The binder covered a helical surface of the target, a dehydrogenase, where arginines and other polar side chains lay alongside alanines, valines and methionines.

Target sequence: MAFFSRLRAQRAATRELGEGVWRRAHDRFERSLDRVFQVVEGISDDQVYNQLVKEANEMADLLPTVRQLCCTAHQLTPSNDEHIPQSTAGVHRSLTKSANDLATTAQVIAMMRMQAEAGENIDIESVRHRAQLVKEDVGRAAQLLTENE

Starting sequence of the 81-residue minibinder: SNLSPDEEREYQRKVPIVKPKIVDLVMELFKEKGKETTREDAEKIADSVIKSANIDHLYDFPEDELKELLSNILDEREKMQ

Folding the sequences together gives this model.
């Protein structure tokens, strides 16, 4: 049952996202998001953990939007290779930036864990700032895509 | 930590490929920012990045995107010091 469900999901993703830059942009965001949750799980202080889980969940709520943006961009400018279509290159850049900001967020959390283990005080404002950049990057991609339609 | 034997094998295969690339990019970024570094310090940074990131993420990304990620990480390290 799980094998056939996974195979069907893979075929549906290929139809909706293709096998090019839009699929890779989606997968990049998803992998970065997975990493955020991995590093949050390493946080031992309950109050810090709860605040970071809240931020992580807010970023996770963007994944359906990122997927839809990639699907729509693939419909407008299909891609099945590494070539970034010129008319939607700004959309691709903004989505790539969002995934990089998300990966940066995971790194900041990992550094905060090291500070906490060393007995240093923790300030989560860097995480909140980077999480806000992720939201802004996704919003910019959405705006640019609307302008192309 | 919780890698299967196949996942551990791929990790050990990918690290020696990815690490020199990250070290070179960190050296380039320090030079571009007008900051001093040593290859030894760049190697410590690379080890930290590899430990805290998804290895497949680092392995699969185009060099320009990886360089942008590393630039952001260096900026955040500076803020925390």
């Amino acid at each position: 049952m799980a094998f056939f469900s996974r195979l069907r999901a893979q075929r549906a993703a290929t139809r909706e996202l293709g096998e090019g830059v839009w699929r890779r942009a989606h997968d990049r965001f998803e992998r970065s998001l997975d990493r955020v949750f991995q590093v949050v799980e390493g946080i031992s202080d309950d109050q810090v953990y709860n605040q970071l889980v809240k931020e992580a969940n807010e970023m996770a709520d963007l994944l359906p939007t990122v997927r839809q943006l990639c699907c729509t961009a693939h419909q407008l400018t299909p891609s099945n290779d590494e070539h970034i279509p010129q008319s939607t290159a700004g959309v691709h850049r903004s989505l790539t930036k969002s995934a990089n900001d998300l990966a940066t967020t995971a790194q900041v959390i990992a550094m905060m864990r090291m500070q906490a283990e060393a007995g240093e005080n923790i300030d989560i404002e860097s995480v909140r700032h980077r999480a806000q950049l992720v939201k802004e990057d996704v919003g910019r991609a959405a705006q640019l895509l609307t302008e192309n339609e | 930590s919780n890698l299967s034997p196949d996942e551990e094998r791929e990790y050990q295969r990918k690290v020696p490929i990815v690490k020199p690339k990250i070290v070179d990019l960190v050296m380039e970024l320090f030079k571009e920012k007008g900051k001093e570094t040593t290859r030894e310090d760049a190697e410590k940074i690379a080890d930290s990045v590899i430990k805290s990131a998804n290895i497949d993420h680092l392995y699969d990304f185009p060099e320009d995107e990886l360089k942008e990620l590393l630039s952001n990480i260096l900026d955040e390290r500076e803020k925390m010091q």

All structures and changes in binding described here were computed, and none was measured.

In the starting model, the binder's fourth helix ran along the target from T96 to Q115 and also reached R28 and R130. The end of its second helix met target R35, while its third helix and the following loop lay by target R31 and R28. Each candidate was made from the best design so far, the incumbent, and compared with it.

The first candidate combined D60->N and E65->S, and its predicted affinity declined. Binder D60 had formed a salt bridge with target R31, and binder E65 had paired with target R28 while resting against T96. The variant could not be placed reliably on the target. Removing two acids that faced arginines plausibly explained the decline, although their shares could not be separated.

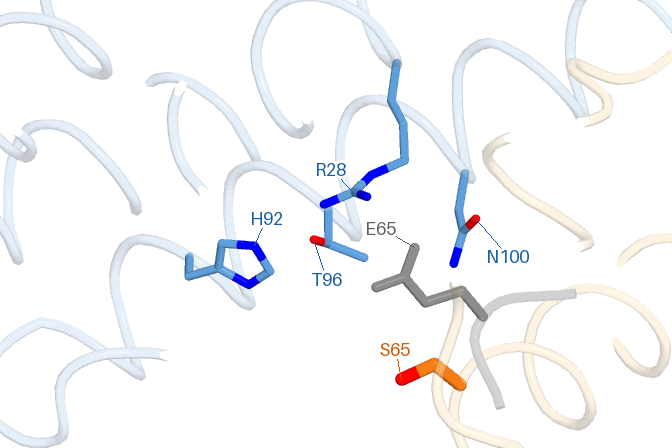
E65->S near target R28, T96 and N100, with the old side chain in gray, the new one in orange and target residues in blue. In every panel, a dashed line is a polar contact in that particular model; the text counts only contacts that most of the models share.

With E76->M in place, predicted binding was far weaker than for the incumbent. The glutamate, on the fourth helix, had lain against target V108 and formed a salt bridge with R130. No dependable bound arrangement emerged for the variant, but methionine offers similar length without the charge, which suggested that the ion pair mattered.

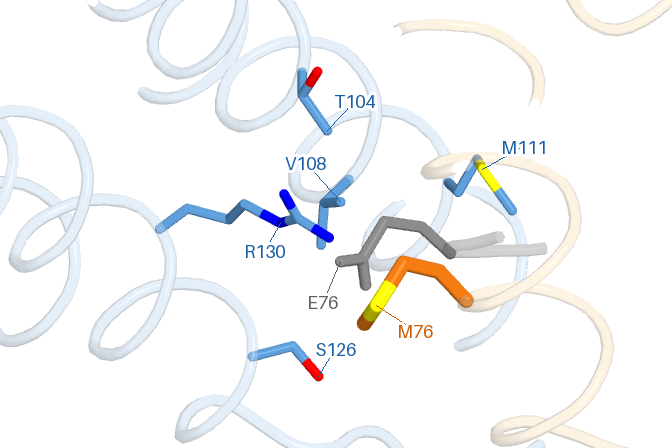
E76->M beside target V108, S126 and R130.

Benchmarked against the incumbent, the candidate carrying D41->K and A53->T ranked about equally for predicted binding. Binder position 41, in the second helix, made no lasting contact with the target with either charge. At loop position 53, alanine and threonine both only grazed target R35. Neither substitution was kept.

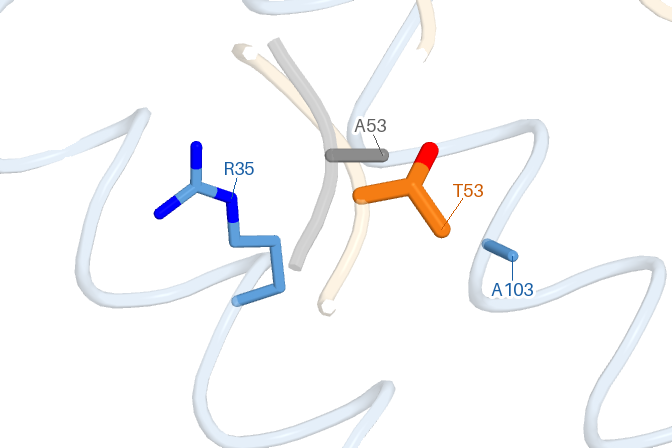
A53->T with target R35 and A103.

For the N54->S variant, computed affinity held steady. This loop residue traded a marginal contact with target R35 for an equally faint one with R31. Binder D60 gained a backbone hydrogen bond to target R28 without evident benefit, and the starting design remained the incumbent.

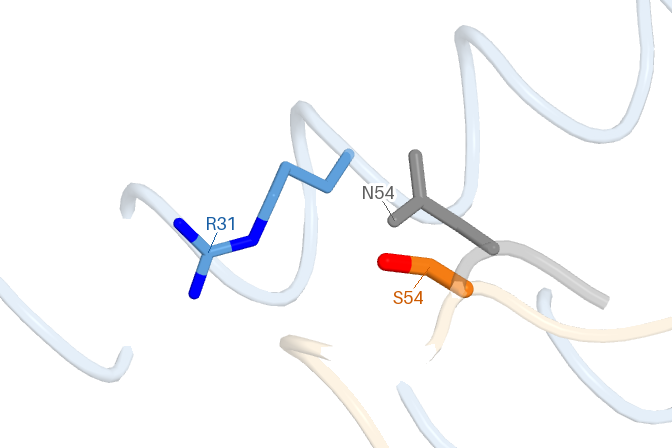
N54->S beside target R31.

With H57->D in the third helix, modelled binding was far stronger than for the incumbent. The histidine had merely brushed target R28, S32 and A103, whereas the aspartate formed a salt bridge with R31. A short acid appeared well suited to this arginine-rich part of the surface, and the candidate became the incumbent.

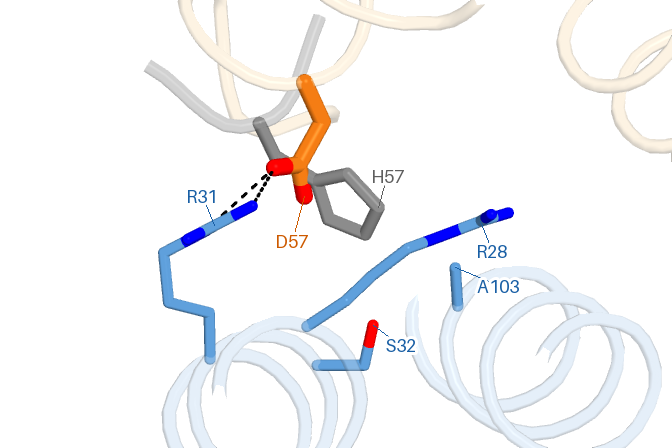
H57->D among target R28, R31, S32 and A103.

Set against this new incumbent, the S52->F variant ranked higher for predicted binding. At the end of the second helix, serine had made a backbone hydrogen bond to target R35 and a hydrogen bond to Q107. Phenylalanine made a backbone hydrogen bond to Q107 and settled against target A110. Binder A53 took up a backbone bond to R35, while binder E68 lost a salt bridge with target R93. The added nonpolar contact may have outweighed that loss, and the substitution was carried forward.

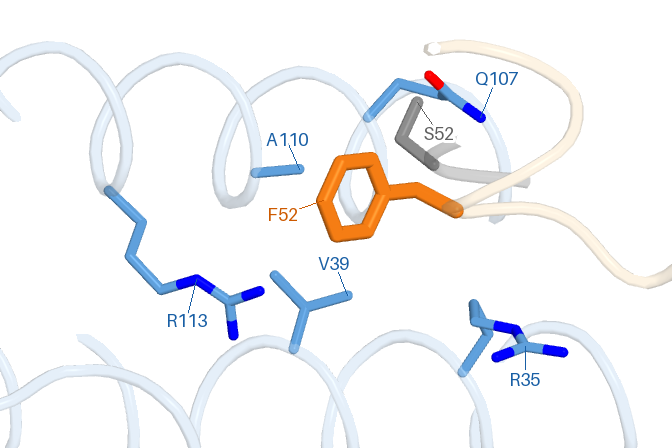
S52->F with target R35, V39, Q107 and A110.

For R77->H, predicted affinity declined sharply. Both side chains lay against target M111 from the fourth helix, and the backbone hydrogen bond of binder F52 moved from target Q107 to R35. These contacts did not explain so large a loss. The arginine was retained.

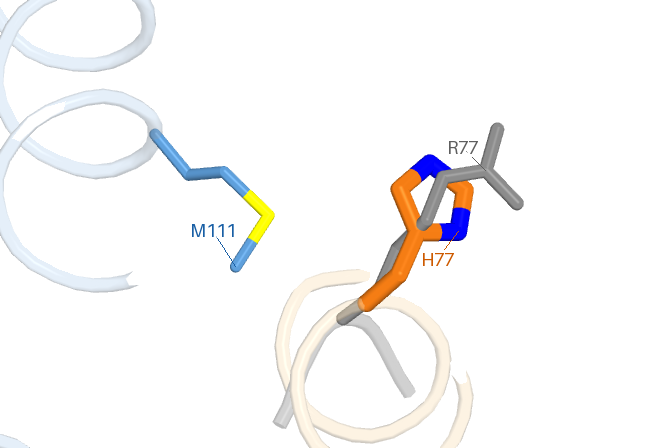
R77->H beside target M111.

With F61->M in place, binding was predicted to be stronger than for the incumbent. In the loop before the fourth helix, phenylalanine had leaned on target R28, whereas methionine lay against N100. Its flexible, unbranched side chain may have fitted this part of the surface more easily than a rigid ring. The substitution joined D57 and F52 in the incumbent.

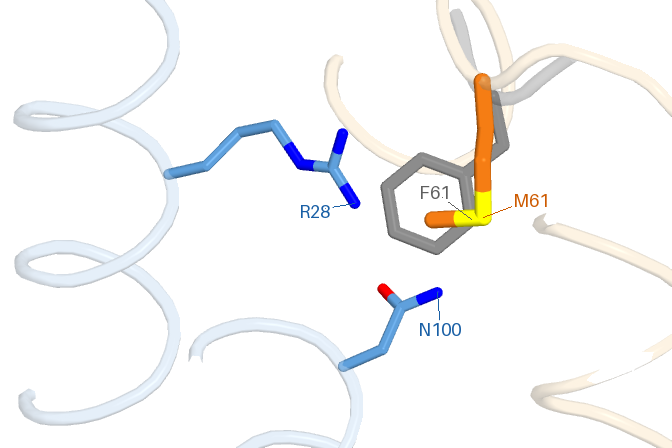
F61->M with target R28 and N100.

Compared with that design, the M61->E candidate ranked lower for modelled binding. The glutamate formed a salt bridge with target R28 but gave up the packing against N100. An ion pair must repay the cost of stripping water from its charges, and this one may have been worth less than the contact it replaced. Methionine stayed.

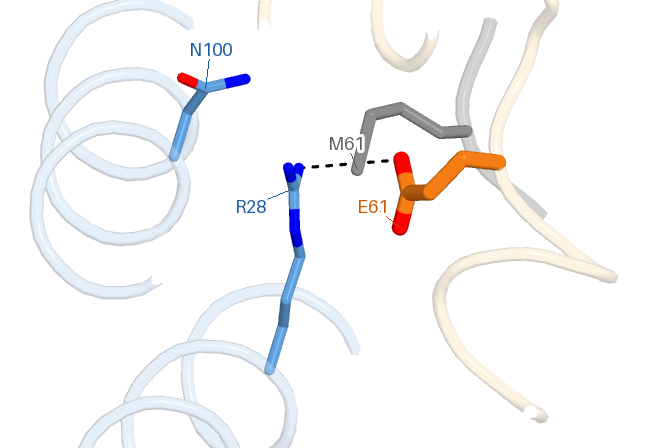
M61->E with target R28 and N100.

For the D57->Y variant, computed affinity fell steeply. Aspartate had rested against target R28 and paired with R31; tyrosine instead hydrogen-bonded to S32 and touched A103. Binder A53 also lost its backbone hydrogen bond to target R35. The new contacts of the bulky, neutral ring apparently could not replace the charge pairing, and D57 was kept.

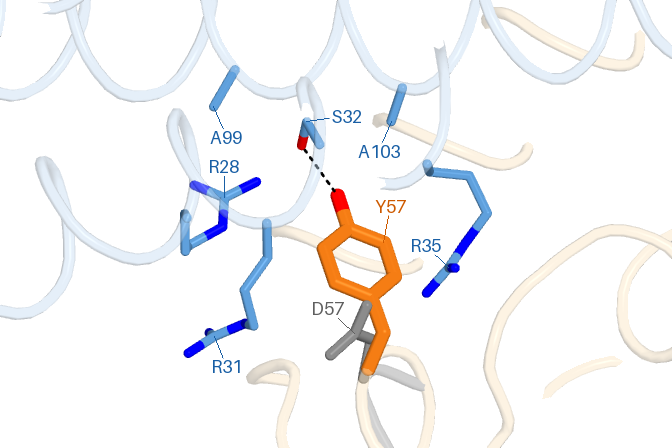
D57->Y, with the old binder laid onto the new pose, near target R28, R31, S32 and A103.

With L69->V in the fourth helix, predicted binding was about the same as for the incumbent. Leucine had spanned target N100, A103 and T104, while the shorter valine reached only N100. Binder E65 gained a hydrogen bond to N100, and binder M80 lost contact with target V108. These changes may have roughly cancelled, and leucine remained.

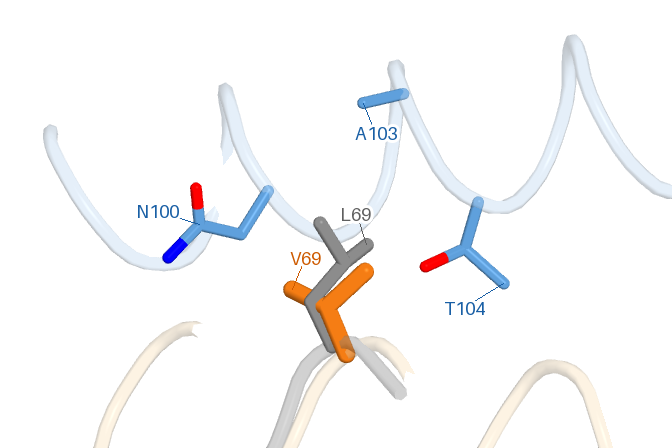
L69->V facing target N100, A103 and T104.

The F52->Y candidate ranked about level with the incumbent for computed binding. Phenylalanine had contacted target V39 and A110 in the incumbent, and tyrosine kept only A110. Elsewhere, binder I73 gained packing against target T104 and binder M80 drew away from target V108. The added hydroxyl brought no apparent advantage and was not adopted.

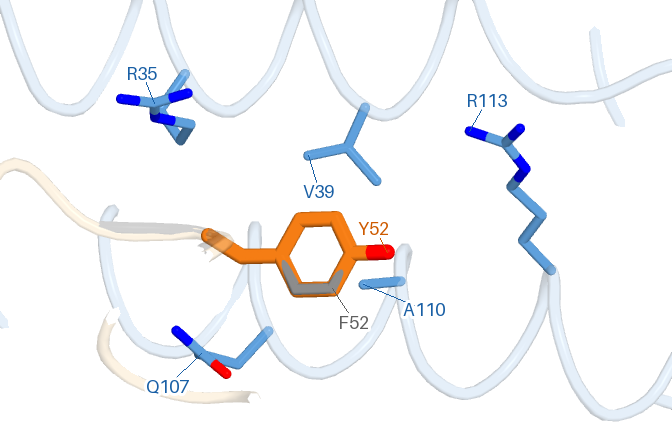
F52->Y with target V39, Q107 and A110.

For M80->F, modelled affinity was essentially unchanged. From the fourth helix, both residues covered target V108, M111, M112 and Q115, although phenylalanine lacked the backbone hydrogen bond to Q115. Binder L69 and N72 lost their packing against target A103 and R130, respectively, and binder E76 lost a hydrogen bond to target S126. The largely nonpolar patch seemed to accept either large hydrophobic side chain, and the incumbent stood.

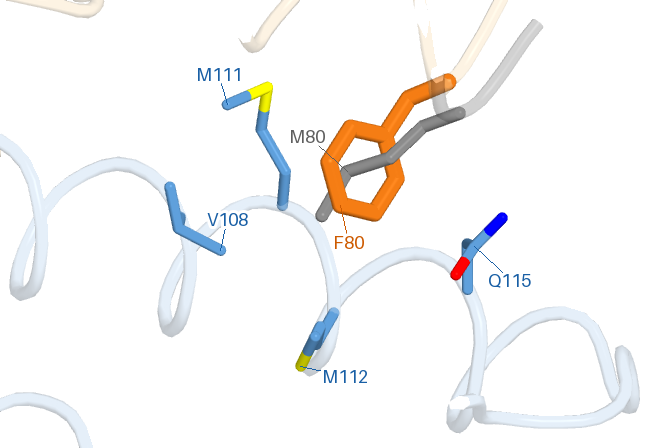
M80->F against target V108, M111, M112 and Q115.

With S48->F and F52->N together in the second helix, predicted binding was stronger than for the incumbent. Binder S48 had scarcely reached target Q107, whereas F48 lay across A110, M111 and M114. Binder N52 kept the contact with target A110, gave up V39 and made a backbone hydrogen bond to Q107, while binder M80 lost contact with target M112. Burial of nonpolar surface under the new ring was a plausible source of the gain, but neither substitution was tried alone. Both were carried forward.

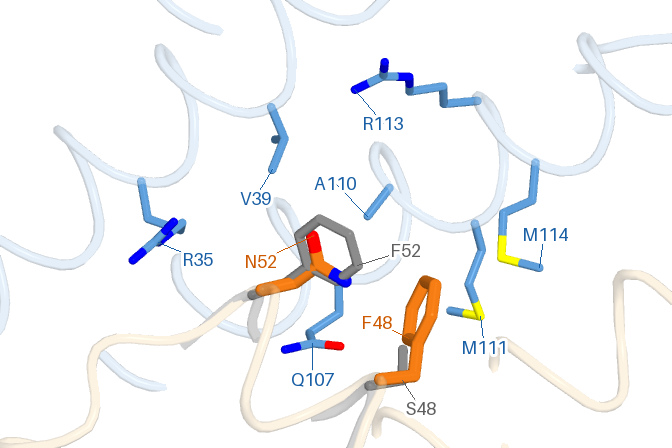
S48->F and F52->N with target V39, Q107, A110, M111 and M114.

Benchmarked against the incumbent, the A53->G variant ranked about equally for predicted binding. Both loop residues made a backbone hydrogen bond to target R35, an interaction that evidently did not require the methyl group. Alanine was retained.

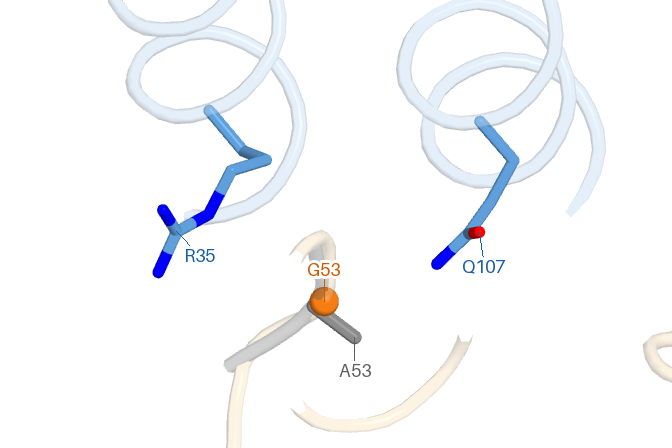
A53->G near target R35 and Q107.

For the D57->L variant, predicted affinity declined. Leucine lay against target R28 and R31 but could not form the salt bridge with R31, and binder E65 lost a backbone hydrogen bond to target N100. Because leucine branches much as aspartate does, this result, with those for histidine and tyrosine, pointed to charge as the useful property here.

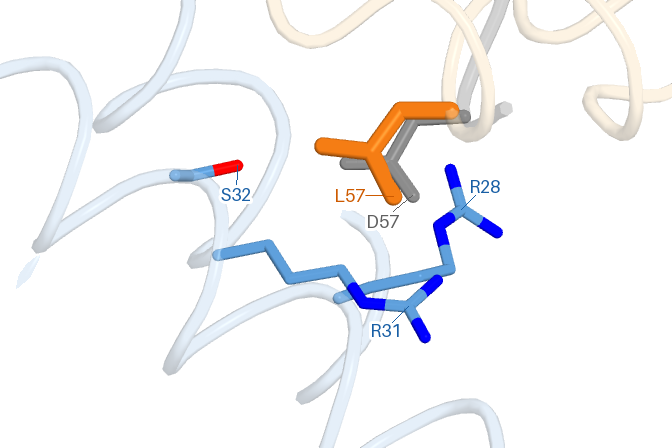
D57->L among target R28, R31 and S32.

The best design overall carried S48->F, S52->N, H57->D and F61->M relative to the start. Its interface was modelled with confidence, and it was predicted to bind far better than the starting design.

Final sequence: SNLSPDEEREYQRKVPIVKPKIVDLVMELFKEKGKETTREDAEKIADFVIKNANIDDLYDMPEDELKELLSNILDEREKMQ

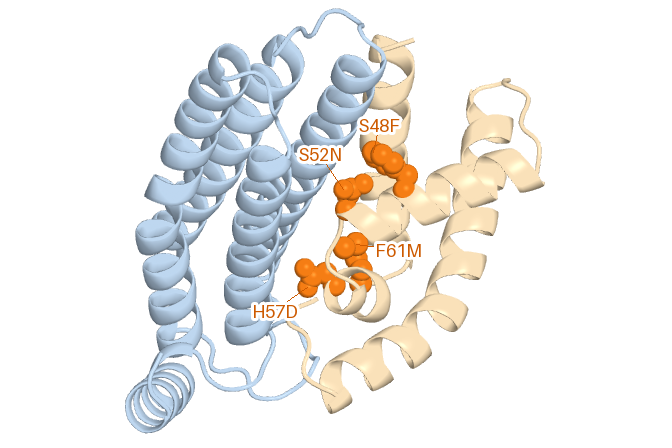
The whole final complex, with the target in pale blue, the binder in pale orange and side chains that differ from the start as orange spheres.

Taken together, the predictions favored a binder that met the target's arginines with acids and covered its nonpolar patch with large hydrophobic side chains. The clearest preferences were for aspartate at binder position 57, opposite target R31, and glutamate at 76, opposite target R130; the acids at 60 and 65 were supported only as a pair. Around target A110 and M111, the models favored phenylalanine at binder position 48 in combination with asparagine at 52, accepted methionine or phenylalanine at 80, and strongly preferred arginine to histidine at 77. Methionine, lying against target N100, was the best residue tried at binder position 61, while positions 41, 53, 54 and 69 tolerated the substitutions examined. The changes to avoid, by these predictions, were neutralizing the paired acids, even in exchange for new packing, replacing binder R77 with histidine, and trading binder M61 for a further salt bridge.